# Design review: an antibody Fv against a bacterial N-acetyltransferase

## The starting design and how it sat

The target was an N-acetyltransferase from Lactiplantibacillus, an enzyme of the family that moves acetyl groups from acetyl-CoA onto amines. The sequence used may be a single domain of it.

Target sequence: MVKSMEFTREAHRFYFNDETGKLAGEITFPAINDDQTWVIEHTFVRDDYGHQGIAGQLTRAVIEAARAEGKHIQPLCTYAKAYFDRHPEAADVLVTSSQSKE

The binder was an antibody Fv, numbered sequentially along each chain.

Starting design, heavy and light chains: VH: EVQLQESGPGLVKPSETLSLTCTVSGDSITKYDQNWIRQPPGRALEWMGYISYRGSTEYSLSLRSRITISRDTSKNQYSLRLSSVTAADTAMYYCALYSRSTLAIDYWGQGTTVTVSS VL: DIVLTQSPSSLSASVGDRVTITCRASESNSDSNSDRLHWFQQKPGKAPKLLIYLVLFLQSGVPSRFSGSGSGTDFTLTISSLQPEDFATYYCQQKHGYTWTFGQGTKLEIK

The two are predicted to dock like this:
Amino acid sequence: MVKSMEFTREAHRFYFNDETGKLAGEITFPAINDDQTWVIEHTFVRDDYGHQGIAGQLTRAVIEAARAEGKHIQPLCTYAKAYFDRHPEAADVLVTSSQSKE
Amino acid sequence: EVQLQESGPGLVKPSETLSLTCTVSGDSITKYDQNWIRQPPGRALEWMGYISYRGSTEYSLSLRSRITISRDTSKNQYSLRLSSVTAADTAMYYCALYSRSTLAIDYWGQGTTVTVSS
Amino acid sequence: DIVLTQSPSSLSASVGDRVTITCRASESNSDSNSDRLHWFQQKPGKAPKLLIYLVLFLQSGVPSRFSGSGSGTDFTLTISSLQPEDFATYYCQQKHGYTWTFGQGTKLEIK
């Protein structure tokens, strides 16, 4: 059973802490291209939270925020690239060659 | 408008230390990674190293034993020291800033030539 | 230890030509590090100028005739219709881990 996570949002970061207040997972997505593109540059889930689908939930949180805010996503980190390869339904937010000029 | 200017001696004797300073205006250097890049006459660009926005340093493998990059944030300046120079260190030297808005080195000084000669 | 090899090392072309320059990263690859690839233009006596960052994004003020593509170890800079101001030397640059490497450069000359 996949546990639905709640993440804390900063301007270009989602994260969550464990019960002791220590960082347990995060995703960072700095803005480039005149603030029109978020680059997913870092995805981290601590080993004791691994294999629970949390990295996927973090990535989906960024995708949903990008849709809501009218942003495109450039996946840079290995996890994010693999996520978009596996999830063609998320391709609407991806940067394409026609959008790279912006 | 961010502007960078290199300064320092244009002539250095072999075996001595090359020392340059980059003065930055228009923004605080602590928002950037502060880089040094050089170019021997007629040759390719060579990245030398940086001091990060947090103050940590990274150096190219080939120069690591001879290079020090430091900064003075109160003067908005950072510096290069390259010890034990030879004629192979004769080059144009650039200071340059890595910015988070491009994730690239997108601000450059005009460069200063350093000649290593007896 | 990433080595970036550009091809060709030099070329001659005419105004209006389509020009393609390649950059190949050596054996040490990481998907996240490979996409930290940038292109610079340098005219004689001038500092390098950022053209394209992160493989495909045009820097502000760069004409749309410039484009970038590639992934993995193979990257391409294309000029769709060469202009007189484009005769320069072009460098690729990649961040790998905490260090940066430039390619050897490609000199683009008027035919």

Structures and binding outcomes alike came from a structure prediction model; nothing here was measured. Below, binder residues carry the word heavy or light, and the others belong to the target.

In the starting model, the light chain did most of the work. In CDR-L2, light F57 filled a largely greasy pocket of I32, N33, T37, Q74 and V95, while light L56 lay on S100 and light L58 on K101. Light Y53, a framework residue, covered I32 and used its side chain to hydrogen-bond N33's backbone. In CDR-L1, light D35 formed a salt bridge with K81, light D31 hydrogen-bonded K81 through its backbone, and light R36 paired with E41 while resting on L76. The heavy chain added L103, in CDR-H3, against V39.

## CDR-H3 and CDR-L2 over the I32 pocket

The first mutant combined heavy L103W with light D31A. With these edits, the complex was predicted to form less readily, so the template stayed as it was. Heavy W103 reached P30, I32, V39, E41 and L76, more than leucine had touched. But the pose shifted: light A31 lost K81, light S32 picked it up, and light R36 and light Y53 lost their polar bonds to E41 and N33. Those losses may have outweighed the tryptophan's gains, though the edits were not separated.

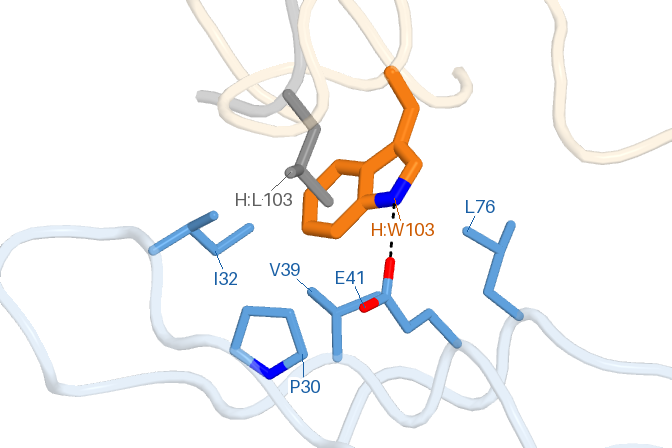
Heavy L103W, with the old side chain in gray, the new one in orange and target residues P30, I32, V39, E41 and L76 in blue. Only one of the repeated predictions is pictured each time, with dashes for its possible hydrogen bonds; only those that persist from model to model count as bonds in the text.

The next mutant carried heavy R100W and light F57Q. Adding them should make binding much weaker, by the model's estimate, and the template was kept. Heavy R100 had only grazed A31 and I32, whereas light F57 sat in the main pocket. No reliable placement emerged for the mutant. Glutamine is polar and lacks an aromatic ring, a likely poor match for that pocket, but heavy R100W may have contributed.

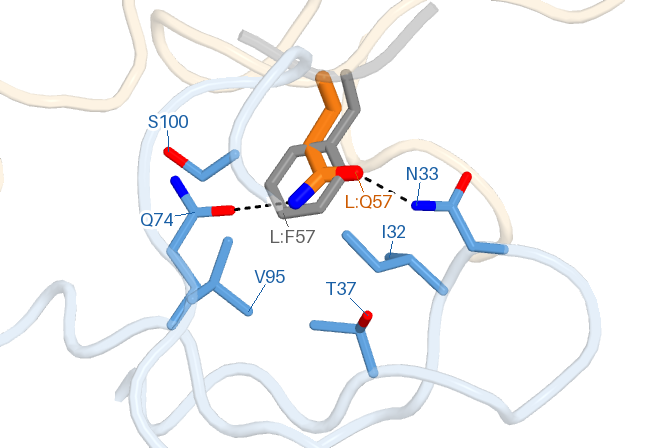
Light F57Q beside target residues I32, N33, T37, Q74, V95 and S100.

Light L58I was tried alone. Predicted binding held at about the same level, and the edit was not carried forward. Leucine had rested on K101; isoleucine leaned on Q99 and S100 instead, with a backbone-to-backbone hydrogen bond to Q99. One greasy side chain probably stood in for another of similar size.

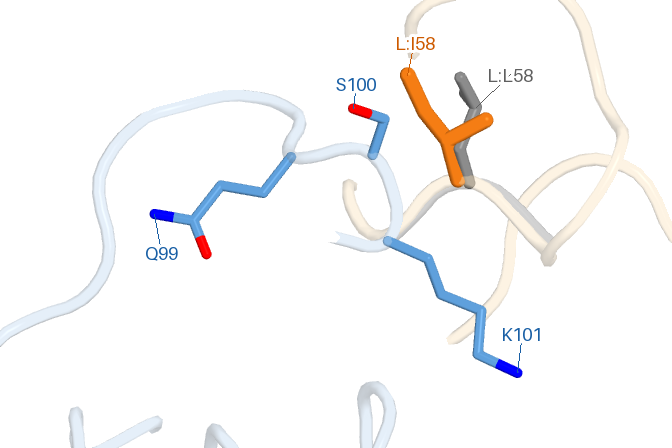
Light L58I near target residues Q99, S100 and K101.

## CDR-L1 facing K81, with its neighbors

The next mutant joined light D31G to light D35T. For this binder, the pair was predicted to hinder binding severely, and the template was unchanged. Before, light D31 held K81 by a backbone hydrogen bond and light D35 by a salt bridge; afterward, the model gave no trustworthy pose. Threonine has no charge to offer a lysine, which probably mattered, though the glycine could share the blame.

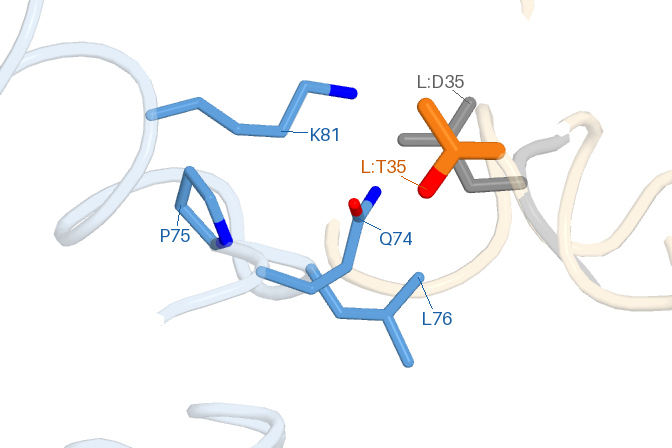
Light D35T facing target residues Q74, P75, L76 and K81.

Heavy T102G and light L58F came next. With both edits, the complex was expected to form far less readily, and neither was kept. Heavy T102 had only brushed I32, and glycine made no lasting contact. Light F58 traded K101 for Q99, the pose shifted, and light F57 let go of N33. The larger ring at light 58 may have disturbed its neighbor, but this mutant cannot show which edit did the harm.

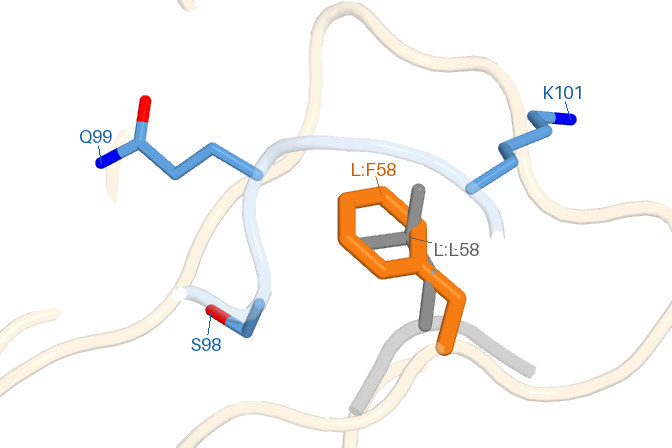
Light L58F among target residues S98, Q99 and K101.

The following mutant held heavy L103A and light D35N. Adding them should make binding much weaker, the model indicated, and the template stood. Heavy L103 had covered V39, and light D35 had paired with K81. The predicted complex was too uncertain to read new contacts. One edit removed greasy surface and the other removed charge, so both are plausible causes.

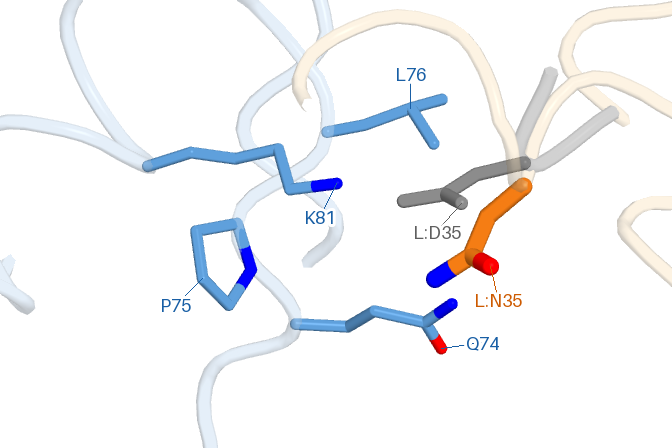
Light D35N beside target residues Q74, P75, L76 and K81.

Light R36F and light Y53P were then tested together. Predicted binding worsened sharply, and the template was retained. Light R36 had supplied a charge partner for E41, and light Y53 a ring over I32 plus a hydrogen bond to N33's backbone. Phenylalanine cannot pair with an acid, nor can proline's side chain hydrogen-bond, which probably explains part of the drop. No dependable pose was available to divide it.

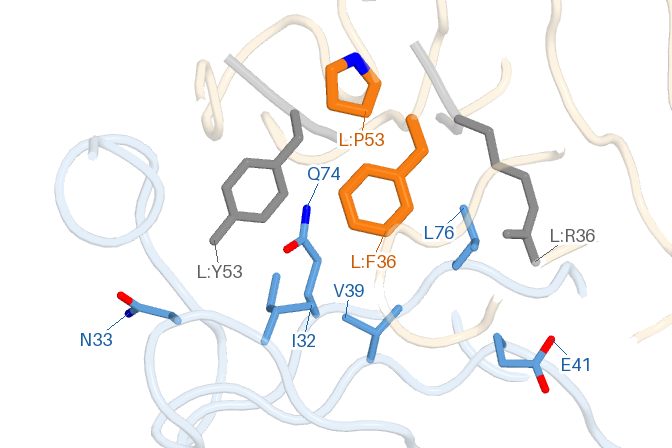
Light R36F and Y53P with target residues I32, N33, V39, E41, Q74 and L76.

Light D35N returned as a single edit. For this binder, it was predicted to hinder binding, plainly though not drastically, and aspartate stayed in the template. The salt bridge to K81 was gone, and asparagine merely skimmed Q74 and L76. Because the two side chains are nearly the same size, the missing negative charge is the likeliest reason.

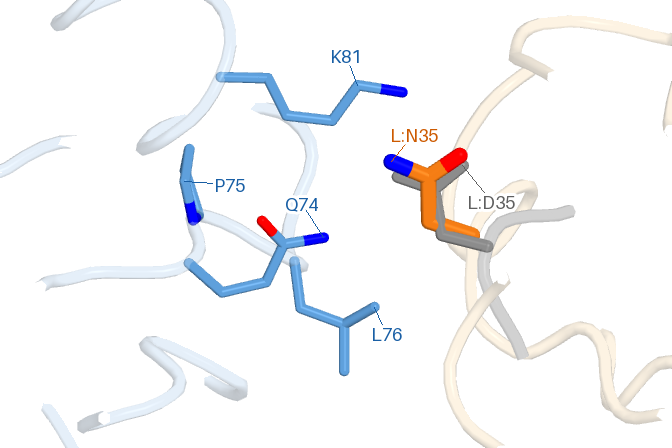
Light D35N on its own, with target residues Q74, P75, L76 and K81.

## V39, E41 and the surrounding loops

Heavy L103A next appeared with light L58N. With these edits, the complex was predicted to form much less readily, and the template did not change. Leucine at heavy 103 had rested on V39, and leucine at light 58 on K101; the mutant's pose could not be trusted. Alanine probably left too little greasy surface near V39, but the asparagine was not ruled out here.

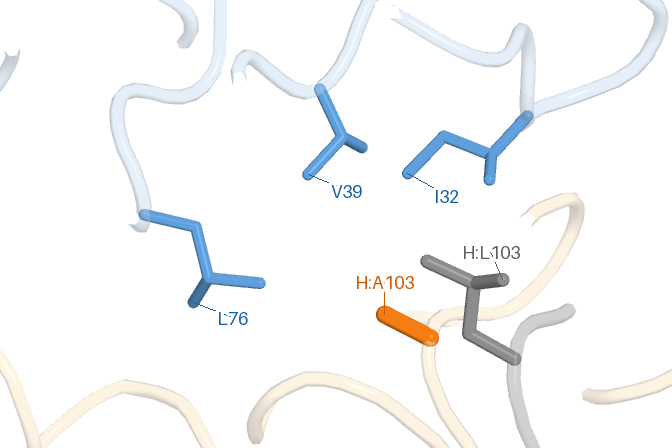
Heavy L103A near target residues I32, V39 and L76.

The next mutant paired light R36Q with light F57E. Adding both should make binding much weaker, according to the model, and neither was adopted. Arginine had paired with E41, and phenylalanine had filled the I32 pocket; no firm pose replaced that arrangement. Glutamate would bring a negative charge to a mostly greasy site, a probable cost, while glutamine would give up the charge facing E41.

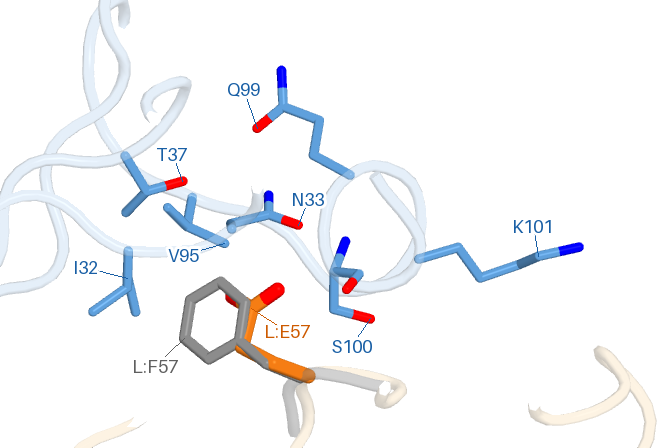
Light F57E laid onto the earlier design's pose, with target residues I32, N33, T37, V95, Q99, S100 and K101.

Light S34A and light Y53R followed. Predicted binding worsened greatly, and the template was held. Light S34 had only grazed K81, and alanine found no stable partner. Light R53 just skimmed I32. In the shifted pose, light F57 lost N33, T37 and Q74, while heavy Y53 gained hydrogen bonds with E26 and H42, and heavy Y98 one with E41. The new polar bonds apparently did not repay the lost pocket contacts.

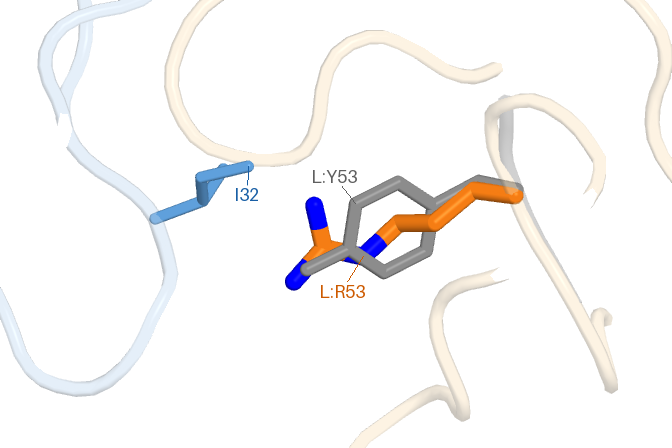
Light Y53R with target residue I32, the old binder laid onto the new pose.

Light D31Y was combined with light L54V. For this binder, the pair was predicted to hinder binding strongly, and the template remained. Light D31 had hydrogen-bonded K81 through its backbone, and light L54 had made slight contact with I32 and V39. With no settled pose for the mutant, the contacts do not explain so large a drop.

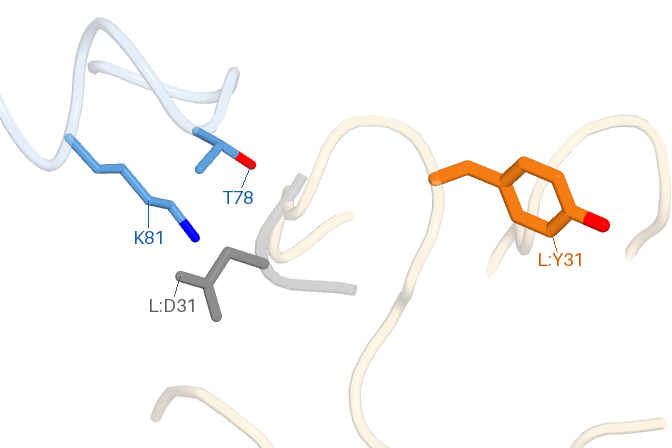
Light D31Y laid onto the earlier design's pose, with target residues T78 and K81.

Light R36Y came with light L58E. With these edits, the complex was expected to form far less readily, and the template was kept. Light Y36 still covered L76 but lost the salt bridge to E41, and light E58 had no lasting contact where leucine had met K101. Losing the positive charge beside E41 is a reasonable partial explanation; the share due to light L58E is unknown.

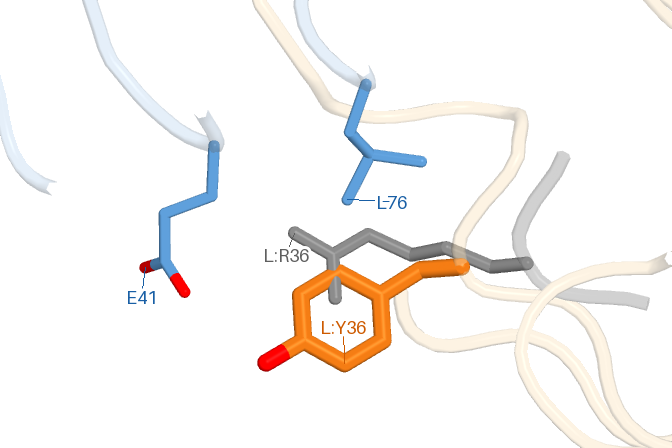
Light R36Y beside target residues E41 and L76.

## CDR-L2 along S100 and K101

Light L56M was made alone. Adding it should make binding tighter, the model predicted, and it became part of the template. Methionine still lay against S100, and the residue's backbone now hydrogen-bonded S100 as well. Methionine is greasy like leucine but more flexible, which may have let the loop settle closer.

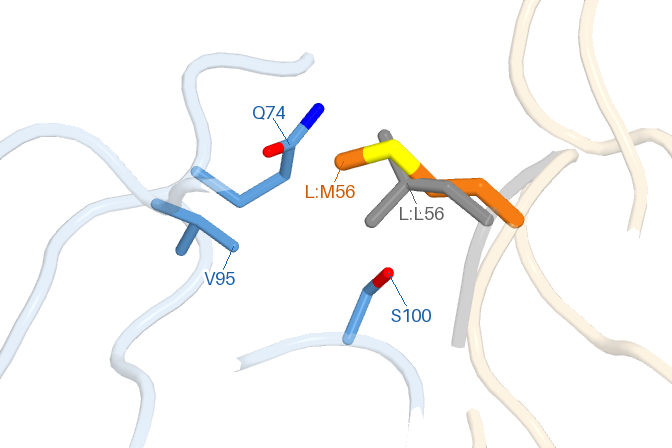
Light L56M with target residues Q74, V95 and S100.

Heavy D106Q and light L58N were added to that template. Predicted binding improved, and both edits were carried forward. Heavy 106 had no steady target contact before or after. Light N58 kept what leucine had in this template, a backbone-to-backbone hydrogen bond with S100 and packing against K101. The contacts therefore do not explain the gain or show which edit earned it.

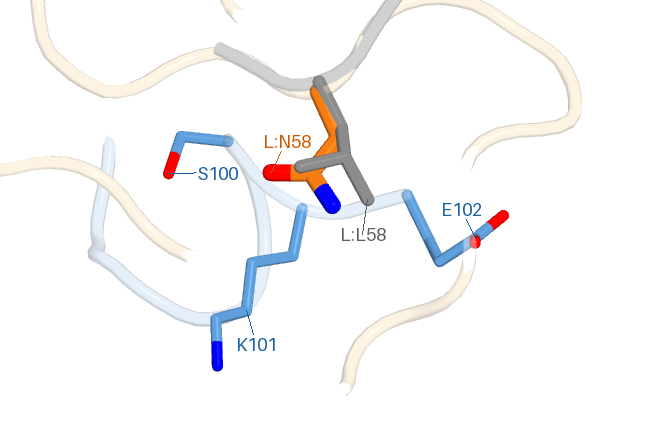
Light L58N near target residues S100, K101 and E102.

## CDR-L1 and CDR-H3 beside L76

Light N33G was tried alone. For this binder, it was predicted to be binding-neutral, and the template kept its asparagine. Neither residue made a steady target contact, which fits the flat result.

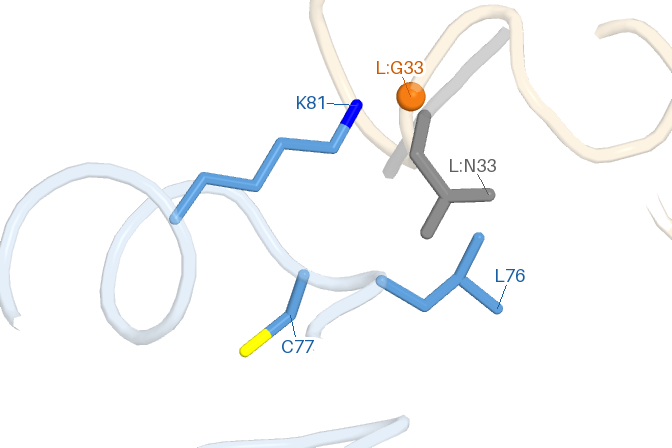
Light N33G near target residues L76, C77 and K81.

Heavy L103F was paired with light S32E. With these edits, the complex was predicted to form more readily, and both entered the template. Leucine had touched P30 and V39; phenylalanine also reached I32, E41 and L76, and light L54 came to rest on V39. Light S32 had only brushed L76, C77 and T78, and glutamate held nothing steadily. The broader aromatic contact is the likelier source of the gain, though light S32E was never isolated.

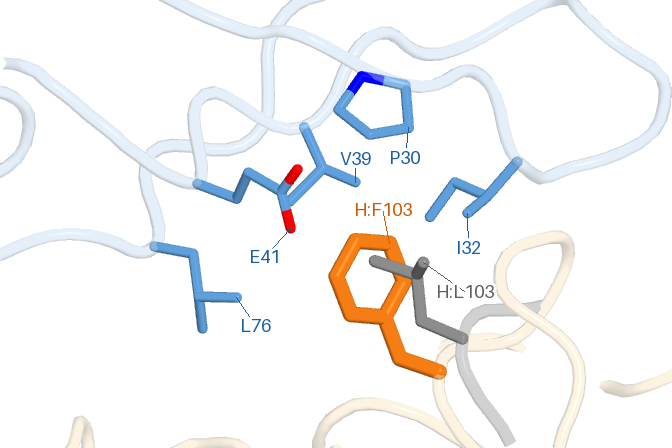
Heavy L103F among target residues P30, I32, V39, E41 and L76.

## The best design

This last template was the best overall, predicted to bind far better than the start. It carried heavy L103F and D106Q with light S32E, L56M and L58N.

Final design, heavy and light chains: VH: EVQLQESGPGLVKPSETLSLTCTVSGDSITKYDQNWIRQPPGRALEWMGYISYRGSTEYSLSLRSRITISRDTSKNQYSLRLSSVTAADTAMYYCALYSRSTFAIQYWGQGTTVTVSS VL: DIVLTQSPSSLSASVGDRVTITCRASESNSDENSDRLHWFQQKPGKAPKLLIYLVMFNQSGVPSRFSGSGSGTDFTLTISSLQPEDFATYYCQQKHGYTWTFGQGTKLEIK

In its confident model, heavy R100 formed the salt bridge with E41, while light R36 rested on L76. Light D35 still paired with K81, and light F57 and light Y53 still held the I32 pocket.

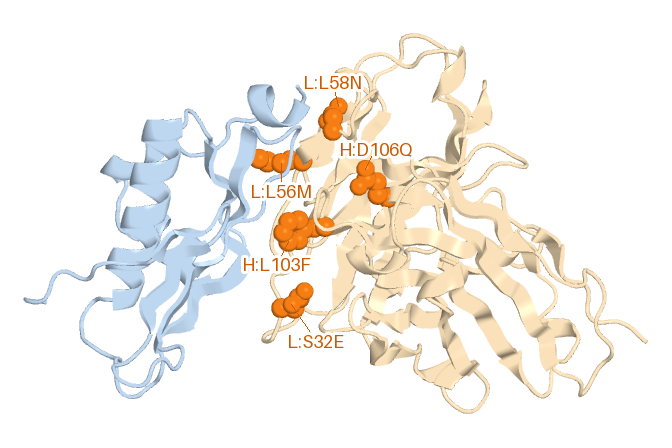
The whole final complex, target in pale blue and binder in pale orange, with side chains that differ from the start as orange spheres.

## What this target wants from a binder

The predictions favor an aromatic side chain at light 57, buried among I32, N33, T37, Q74 and V95. Polar glutamine and charged glutamate both came with severe losses, each alongside another edit. Light Y53 is best kept: proline and arginine fared badly there, also in company.

K81 calls for a negative charge at light 35, the clearest lesson here, since D35N was predicted to hurt by itself. E41 appears to want a positive charge nearby, from light R36 or heavy R100. Every replacement of either arginine fell in a failing pair.

At heavy 103, the predictions favor a sizable greasy residue. Phenylalanine appeared in a gain and alanine in two heavy losses; tryptophan made broad contacts in a weaker mutant, so size alone is no guarantee.

Along S100 and K101, methionine suits light 56, on the evidence of a single edit. Light 58 tolerates isoleucine and accepts asparagine, while phenylalanine and glutamate there are best avoided, with the caution that both were tested only in pairs.